The starting design was a 121-residue nanobody modelled against a DUF1273 domain-containing protein from the Terrabacteria group. All structures and binding outcomes described here were computed, not measured. Residues are numbered sequentially along each chain, without an antibody numbering scheme.

Target sequence: MGTCTFCGHSRIYGDYENAKQRCFAIVEELIYNNSIDCFLIGDYGSFDAIAAAVCLSLKKKYPHIQVCLVLPYYRPHLDEYDKERYAKFDSVITPGLENTPRRFRILKCNEYMADQADTVIAYVKYDGGAAKTLAYAQRRKKQIINIASERE

Starting design: QVQLVESGGGLVQAGDSLRLSCAASGLTFDTVVMGWFRQAPGREREFVASIRLNFGATYGTDSVKGRFAISRDNAKNTMYLQMNSLKPEDTAVYYCAAALRGTKFGEYNYWGQGTQVTVSS

Modelled complex:
Amino acid sequence: MGTCTFCGHSRIYGDYENAKQRCFAIVEELIYNNSIDCFLIGDYGSFDAIAAAVCLSLKKKYPHIQVCLVLPYYRPHLDEYDKERYAKFDSVITPGLENTPRRFRILKCNEYMADQADTVIAYVKYDGGAAKTLAYAQRRKKQIINIASERE
Amino acid sequence: QVQLVESGGGLVQAGDSLRLSCAASGLTFDTVVMGWFRQAPGREREFVASIRLNFGATYGTDSVKGRFAISRDNAKNTMYLQMNSLKPEDTAVYYCAAALRGTKFGEYNYWGQGTQVTVSS
């Protein structure tokens, strides 16, 4: 039993389908070798969307895995789109960041997910928020699998 | 090294509520999941509910969904099973269990002695 989270850029230009395929292969390998059975997924940007799509698809084949959505804040009033979207996950987790300034909530949420994980699958190739989160995970000595590549 | 002690079992009437406790000692960084199982006479032990210790995500089997809730206290050394709307078919010995990081899904490394819950009609 183990936990995996994801760390990647909010925009992925020209590499989306390749990133998705590589993410799928790595997530399935982690499930198959019985090292990971819980996935923590953020709700921000392209790589989080890839991670959600990959994990929810693989849950159909491996129904024992838990796919958890992590939000930086509690949302008491959900519209029908968000109700349907959140219902696809096994859990929705809020890490209690109400006292964190709003501009840091996404960053602190990402650090929370990295702290809970044994393995981090990354899509990081340039500076920004994802690179800061990846550096945090490295300092915390997490297993890192960075799938960002300039050429295949 | 990990020791688990259940309490809070007893005899109750159908429709009653009961809260089980699991006192844990010797937990380490490597203990990642705690769970409740139950075994009725002449039946195999079955999964009831589990909780991930580091972020509190819970899972419960369909037969108890909406009636039972797993939780733990702020001290993180005691896990609870709140059982509501109890039925005679909930009669069983209830076991607390703990799993280490890397243990295969569905397998648990440490088990308590069990506490009897009896629900009369």
């Amino acid at each position: 039993m183990g936990t995996c989270t994801f760390c990647g850029h909010s925009r992925i230009y020209g590499d989306y389908e390749n990133a998705k395929q590589r993410c799928f292969a790595i997530v399935e390998e982690l499930i198959y070798n019985n090292s990971i059975d819980c996935f923590l997924i953020g709700d921000y940007g392209s790589f989080d969307a890839i991670a959600a799509a990959v994990c929810l698809s693989l849950k159909k084949k491996y129904p024992h895995i838990q796919v958890c959505l992590v939000l930086p804040y509690y949302r008491p009033h959900l519209d029908e789109y968000d109700k349907e979207r959140y219902a696809k996950f096994d859990s929705v987790i809020t890490p209690g960041l109400e006292n964190t300034p709003r501009r840091f909530r996404i960053l602190k949420c990402n650090e929370y997910m990295a702290d809970q994980a044994d393995t981090v699958i990354a899509y990081v190739k340039y500076d920004g928020g994802a690179a800061k989160t990846l550096a945090y995970a490295q300092r915390r000595k997490k297993q890192i699998i960075n799938i960002a590549s300039e050429r295949e | 090294q990990v020791q688990l002690v259940e309490s809070g079992g007893g005899l109750v009437q159908a429709g009653d509520s009961l809260r089980l406790s699991c006192a844990a000692s010797g937990l380490t960084f490597d203990t990642v999941v705690m769970g409740w199982f139950r075994q009725a006479p002449g039946r195999e032990r079955e999964f009831v509910a589990s909780i991930r210790l580091n972020f509190g995500a819970t899972y419960g089997t369909d037969s108890v969904k909406g009636r039972f809730a797993i939780s733990r206290d702020n001290a993180k050394n005691t896990m609870y099973l709140q059982m509501n709307s109890l039925k005679p078919e909930d009669t069983a010995v209830y076991y607390c269990a703990a799993a280490l990081r890397g243990t295969k899904f569905g397998e648990y490394n440490y088990w308590g002695q069990g506490t009897q819950v009896t629900v009369s009609s």

The nanobody held on mainly through two loops. In CDR2, Arg52 formed a salt bridge with target Asp37, lay against Cys38 and hydrogen-bonded to Gln66, while Phe55 covered a largely hydrophobic patch made of target Cys38, Leu40, Ile93 and Gln116. CDR3 gripped the target's N-terminus, with Gly102 and Thr103 making backbone-to-backbone hydrogen bonds to Met1. Binder Ala99, Tyr108 and CDR1's Val33 also nestled against that methionine. Nearby, binder Arg101 formed a salt bridge with target Asp118, and binder Phe105 rested on target His64.

The first trial combined three binder edits: Phe55 to Gly, Gly102 to Ser and Gly106 to Thr. Together they strongly disfavored predicted binding. The variant could not be placed reliably on the target. Glycine at 55 left no side chain to cover the hydrophobic patch, and serine at 102 may have disturbed the backbone pairing with target Met1, but the effects could not be separated. The starting sequence remained the working design.

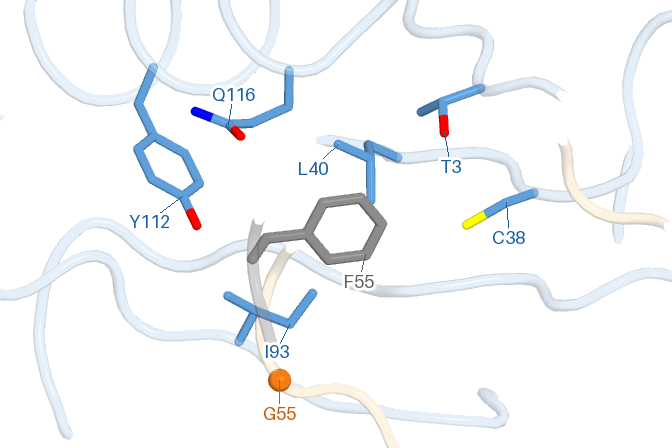
Phe55 to Gly near target Cys38, Leu40 and Ile93, with the variant overlaid on the earlier pose and the old residue in gray, the new in orange and the target's residues in blue. The close-ups each come from a single predicted structure, whose polar contacts are dashed; the discussion ignores those that don't recur across predictions.

Next came Asn54 to Lys, Gly102 to Ser and Phe105 to Pro. The thing to know about this set is that it greatly weakened the modelled interaction. No dependable bound arrangement emerged. Binder Asn54 had only grazed target Tyr112 and Gln116, whereas the other two positions had held Met1 and His64. Proline removed an aromatic ring and restricts the backbone, so a distorted CDR3 was one plausible cause.

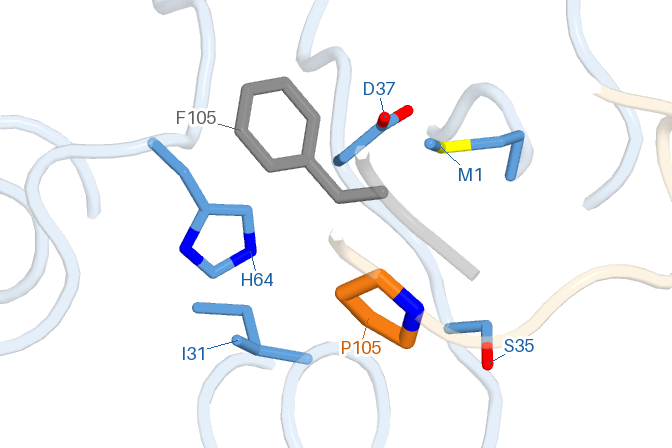
Phe105 to Pro, shown with target Met1, Asp37 and His64.

With Phe55 to Met, Leu100 to Phe and Tyr108 to Arg, predicted binding came out weaker than for the working design. The new contacts were uncertain. A flexible chain replaced the ring on the hydrophobic patch, while extra bulk and a positive charge arrived near target Met1, which binder Leu100 had brushed and Tyr108 had leaned on. Any of these could have contributed.

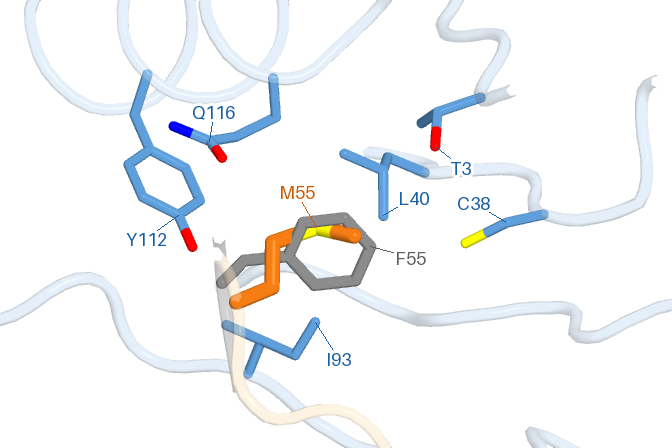
Phe55 to Met beside target Cys38, Leu40, Ile93 and Gln116.

Gly102 to Val, on its own, rendered the binder less potent in the prediction. The glycine had hydrogen-bonded to the backbone of target Met1, and the variant had no well-defined position on the target. Glycine fits tight spaces and adopts backbone angles that a branched residue resists, so valine probably made that close approach harder.

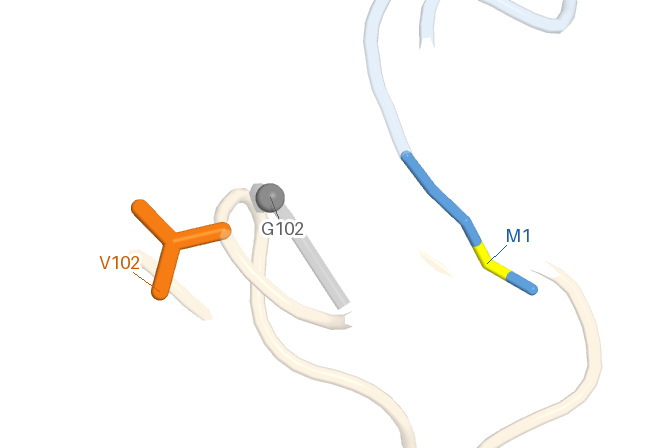
Gly102 to Val next to target Met1.

Once Ala57 to Val was introduced, the computed interaction persisted at about the same strength. In CDR2, the alanine had only just reached target Cys68, Ser91 and Ile93, and the larger valine settled against Cys68 and Ile93. A nonpolar side chain suited these strand residues chemically, but the closer fit brought no clear gain, and the edit was set aside.

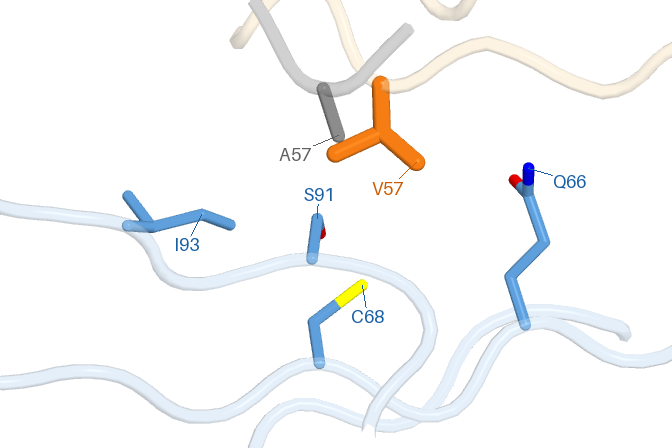
Ala57 to Val facing target Cys68, Ser91 and Ile93.

Relative to the working design, Ala57 to Gln, Arg101 to Asn and Lys104 to Tyr made the predicted interaction much weaker. The variant found no convincing pose. Neutral, shorter asparagine could not reproduce the salt bridge to target Asp118, which made it a natural suspect, since binder Ala57 and Lys104 had made only glancing contacts. Still, the bulkier replacements at those two positions may also have mattered.

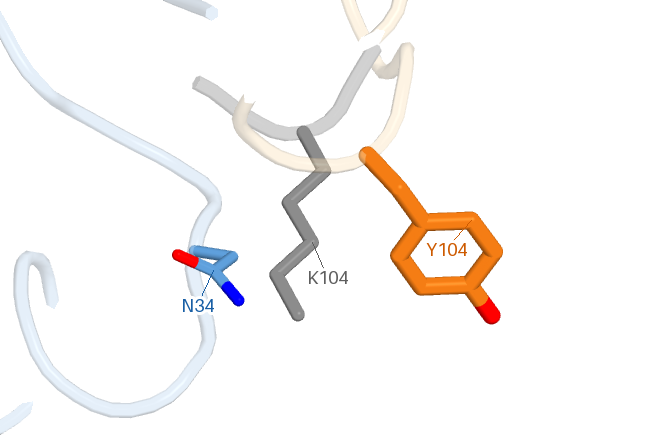
Lys104 to Tyr near target Asn34, with the variant superimposed on the earlier pose.

Tyr108 to Ile, within CDR3, had a roughly neutral influence on modelled binding. The tyrosine had lain against target Met1, while isoleucine made no lasting contact with the target. That contact appeared dispensable in this setting, perhaps because several other binder residues surrounded the methionine. The working design kept its tyrosine.

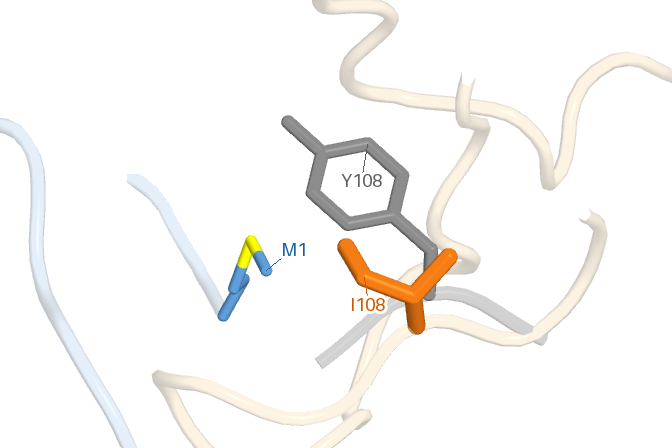
Tyr108 to Ile, shown with target Met1.

The thing to know about Asn54 to Glu is that it weakened the predicted interaction. This CDR2 asparagine had sat at the fringe of the interface, just reaching Tyr112 and Gln116 on a target helix, yet the variant's placement became unreliable. Such light contacts did not explain the loss, though the added charge or a change in loop shape might have.

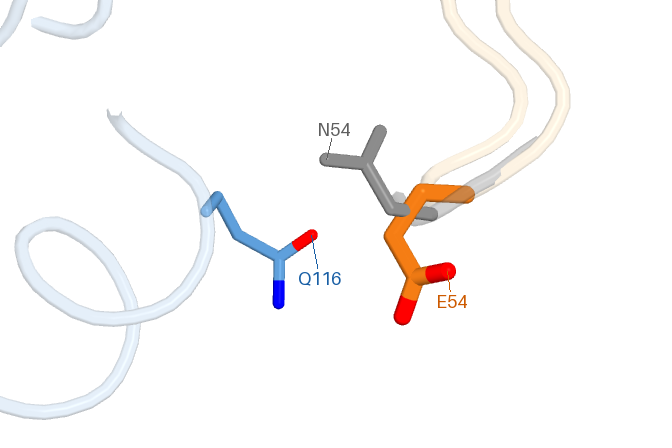
Asn54 to Glu beside target Gln116.

With Gly106 to Asp, computed binding came out stronger than for the working design. The CDR3 glycine had skimmed target Met1, and the aspartate had no consistent target partner. The gains appeared in CDR2, where binder Thr58 made a backbone hydrogen bond to target Gln66 and binder Tyr59 hydrogen-bonded to the backbone of target Pro63. This suggested an indirect effect, perhaps a less flexible CDR3 that changed how the nanobody sat. Asp106 was carried forward.

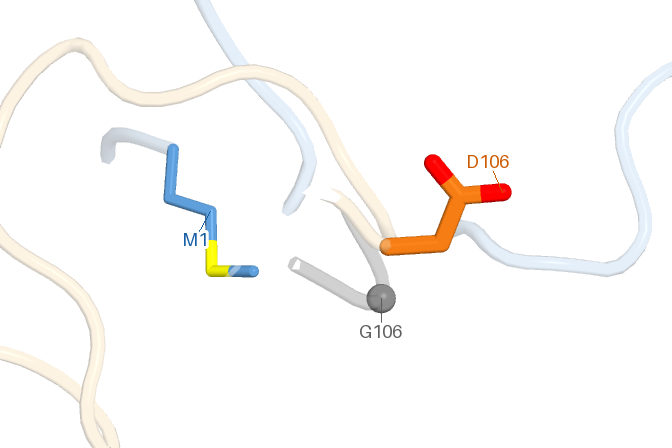
Gly106 to Asp, shown with target Met1.

Tyr59 to Arg rendered the binder more potent, as modelled. Besides bonding to the Pro63 backbone, the tyrosine had rested against target Gln66 and Asp90. Arginine instead hydrogen-bonded to the backbone of target His64 and lay along His64 and Gln66. Its long, flexible chain, tipped with hydrogen-bond donors, may have followed this target loop better than a rigid ring. Arg59 joined Asp106 in the working design.

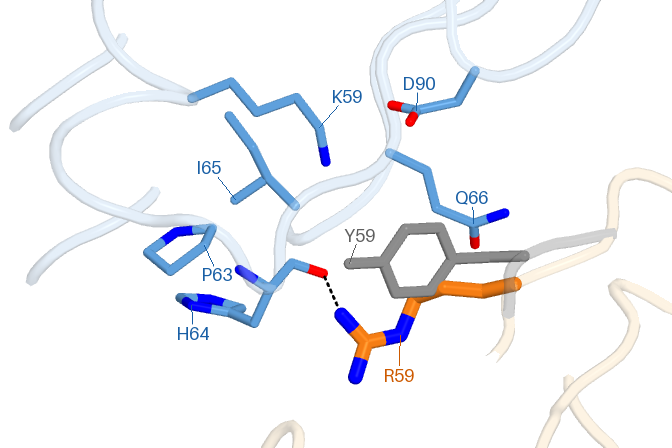
Tyr59 to Arg among target Pro63, His64, Gln66 and Asp90.

Once Thr58 to Lys was introduced, the predicted interaction stayed essentially unaltered. Both residues made the same backbone hydrogen bond to target Gln66. Because that bond did not use the binder's side chain, a longer, charged one apparently made little difference. Thr58 stayed.

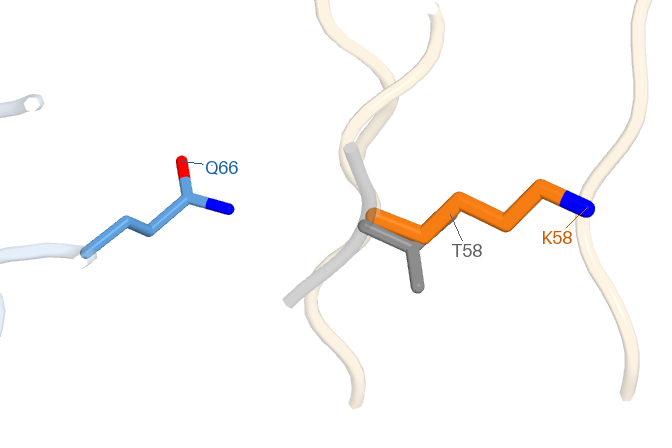
Thr58 to Lys alongside target Gln66.

Relative to the working design, Phe105 to Leu made the modelled interaction weaker. By this point the phenylalanine touched both Asp37 and His64 on the target, and leucine kept only His64. Binder Phe55 also lost a contact it had been making with target Thr3. The broad, flat ring seemed to span this spot better than a smaller aliphatic group, and it was retained.

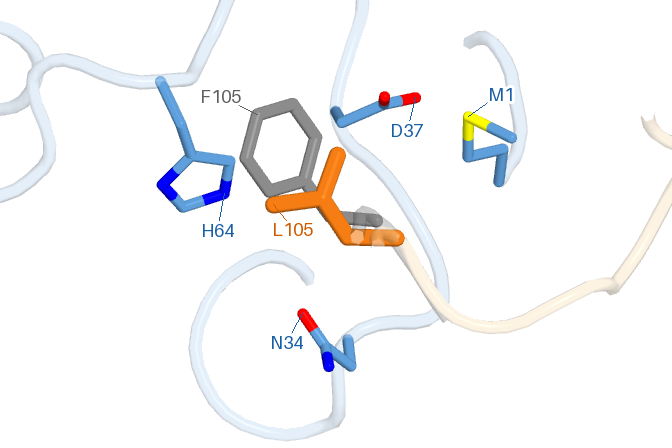
Phe105 to Leu near target Asp37 and His64.

Tyr108 to Val, back in CDR3, disfavored predicted binding. Like isoleucine earlier, valine gave up the contact with target Met1, so that loss alone could not explain why one edit was tolerated and the other was not. Valine is smaller, and the working design had since acquired Asp106 and Arg59. Either difference could have mattered.

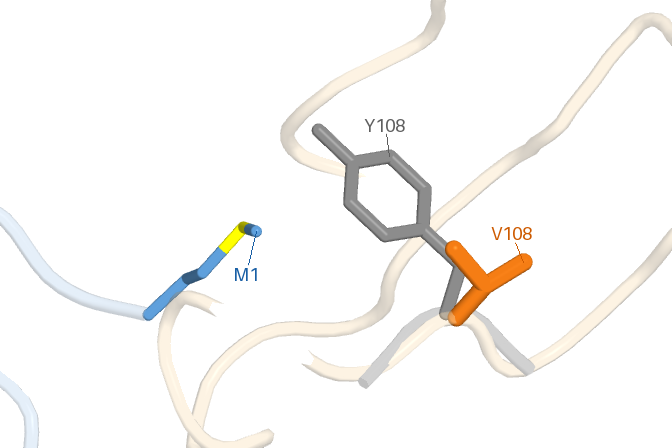
Tyr108 to Val next to target Met1.

The thing to know about Arg59 to Ser is that it weakened the computed interaction. Serine still touched target Gln66 but lost both the packing against His64 and the hydrogen bond to its backbone. A new contact between binder Lys104 and target Asn34 evidently did not compensate. Taken with the tyrosine result, this suggested that reaching His64 was useful in this design, and Arg59 stayed.

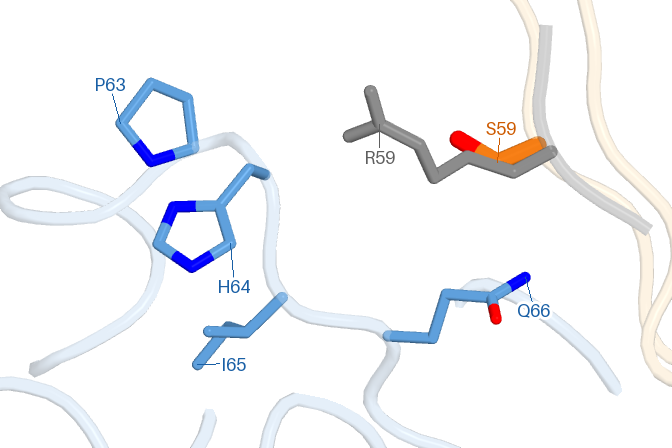
Arg59 to Ser beside target Pro63, His64, Ile65 and Gln66.

With Phe29 to Ser, Phe55 to Leu and Ala57 to Val, predicted binding came out stronger than for the working design. Position 29, in CDR1, had no persistent target contact before or after. Leu55 kept target Leu40 and Gln116, added Tyr112, and let go of Thr3, Cys38 and Ile93. Val57 pressed against target Cys68, Ser91 and Ile93, while binder Arg59 lost its packing on His64.

Leucine and valine may have shared the hydrophobic surface more comfortably, with one shifted toward the helix and the other covering the strands. Valine alone had been neutral in an earlier design, however, and the other two edits were never isolated, so none could take the credit. All three were carried forward.

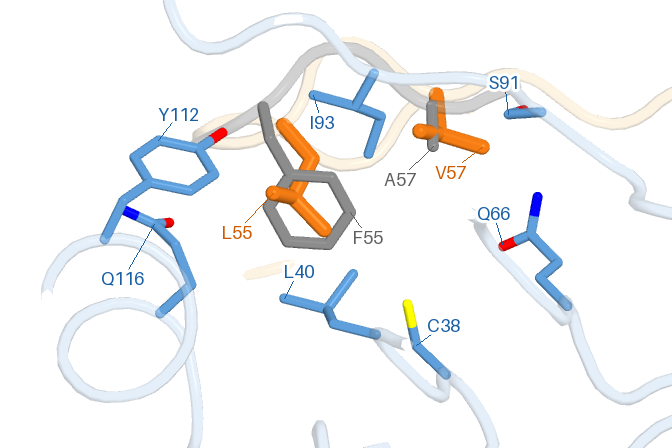
Phe55 to Leu and Ala57 to Val, shown with target Leu40, Ser91, Ile93, Tyr112 and Gln116.

Arg52 to His, Arg101 to Tyr and Thr103 to Met rendered the binder far less potent in the prediction. No trustworthy pose remained. The edits removed the arginines that had paired with target Asp37 and Asp118, and altered a residue whose backbone had bonded to Met1. Losing both charge pairs was a likely cause, although this trial could not apportion the damage.

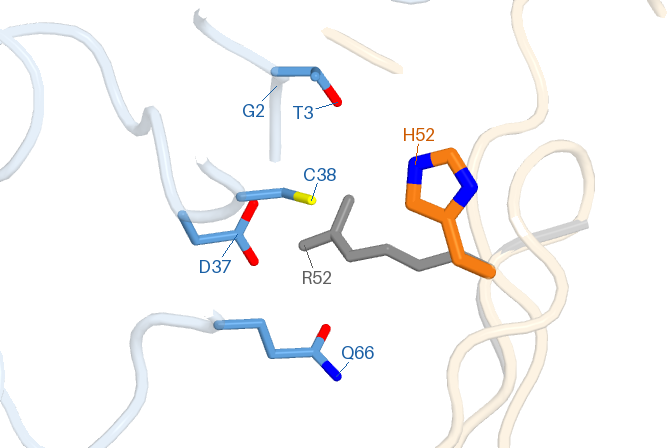
Arg52 to His near target Asp37, Cys38 and Gln66, with the variant overlaid on the earlier pose.

Once Arg52 to Leu was introduced alone, the modelled interaction weakened sharply. Leucine could supply neither the salt bridge to target Asp37 nor the hydrogen bond to Gln66. The nanobody adopted a different pose, with Leu52 against target Tyr32 and Tyr62, which suggested that the arginine had helped to fix its orientation.

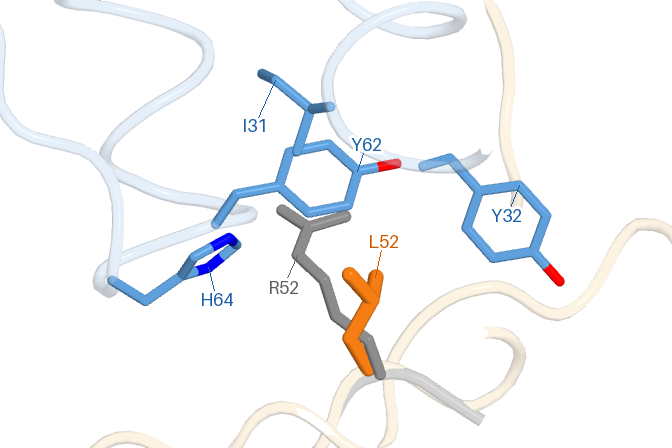
Arg52 to Leu near target Tyr32 and Tyr62, with the previous binder superimposed on the new pose.

Relative to the working design, Arg52 to Asn made the predicted interaction much weaker. The variant's position on the target was unresolved. Asparagine can form hydrogen bonds, but it is short and uncharged. Polarity alone therefore seemed insufficient where arginine had engaged target Asp37, Cys38 and Gln66 at once.

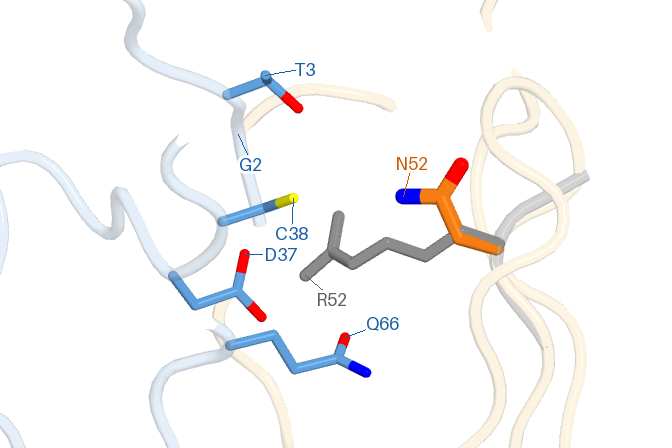
Arg52 to Asn beside target Asp37, Cys38 and Gln66, with the variant placed on the earlier pose.

The best design overall carried Phe29 to Ser, Phe55 to Leu, Ala57 to Val, Tyr59 to Arg and Gly106 to Asp. Its predicted binding was far better than that of the starting design, and its interface was modelled with confidence.

Final design: QVQLVESGGGLVQAGDSLRLSCAASGLTSDTVVMGWFRQAPGREREFVASIRLNLGVTRGTDSVKGRFAISRDNAKNTMYLQMNSLKPEDTAVYYCAAALRGTKFDEYNYWGQGTQVTVSS

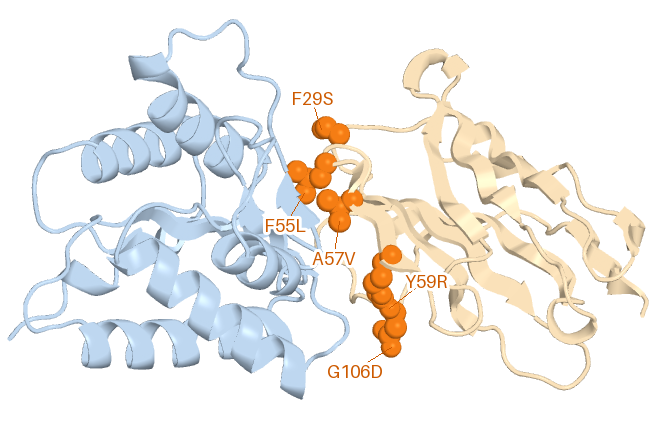
The final complex, with the target in pale blue, the binder in pale orange and the side chains that differ from the start as orange spheres.

Against this target, the predictions most clearly favored arginine at binder position 52, with the reach and charge to engage target Asp37 and Gln66. They also favored a CDR3 whose backbone paired with target Met1 through Gly102 and Thr103, and an aromatic ring at 105 against target His64. Arg101 opposite target Asp118 looked worth keeping, though it was only changed alongside other residues. The best design covered the target's hydrophobic surface around Leu40, Cys68 and Ile93 with leucine at 55 and valine at 57, which arrived together with Ser29. Arginine was preferred at 59, beside target Gln66, and aspartate at 106 appeared to help indirectly, while the backbone contact at 58 tolerated lysine.

The predictions argued against replacing Arg52, putting valine at 102 or glutamate at 54, and shrinking the side chains at 59 or 105. Tyrosine was the safer choice at 108, where smaller replacements gave mixed results.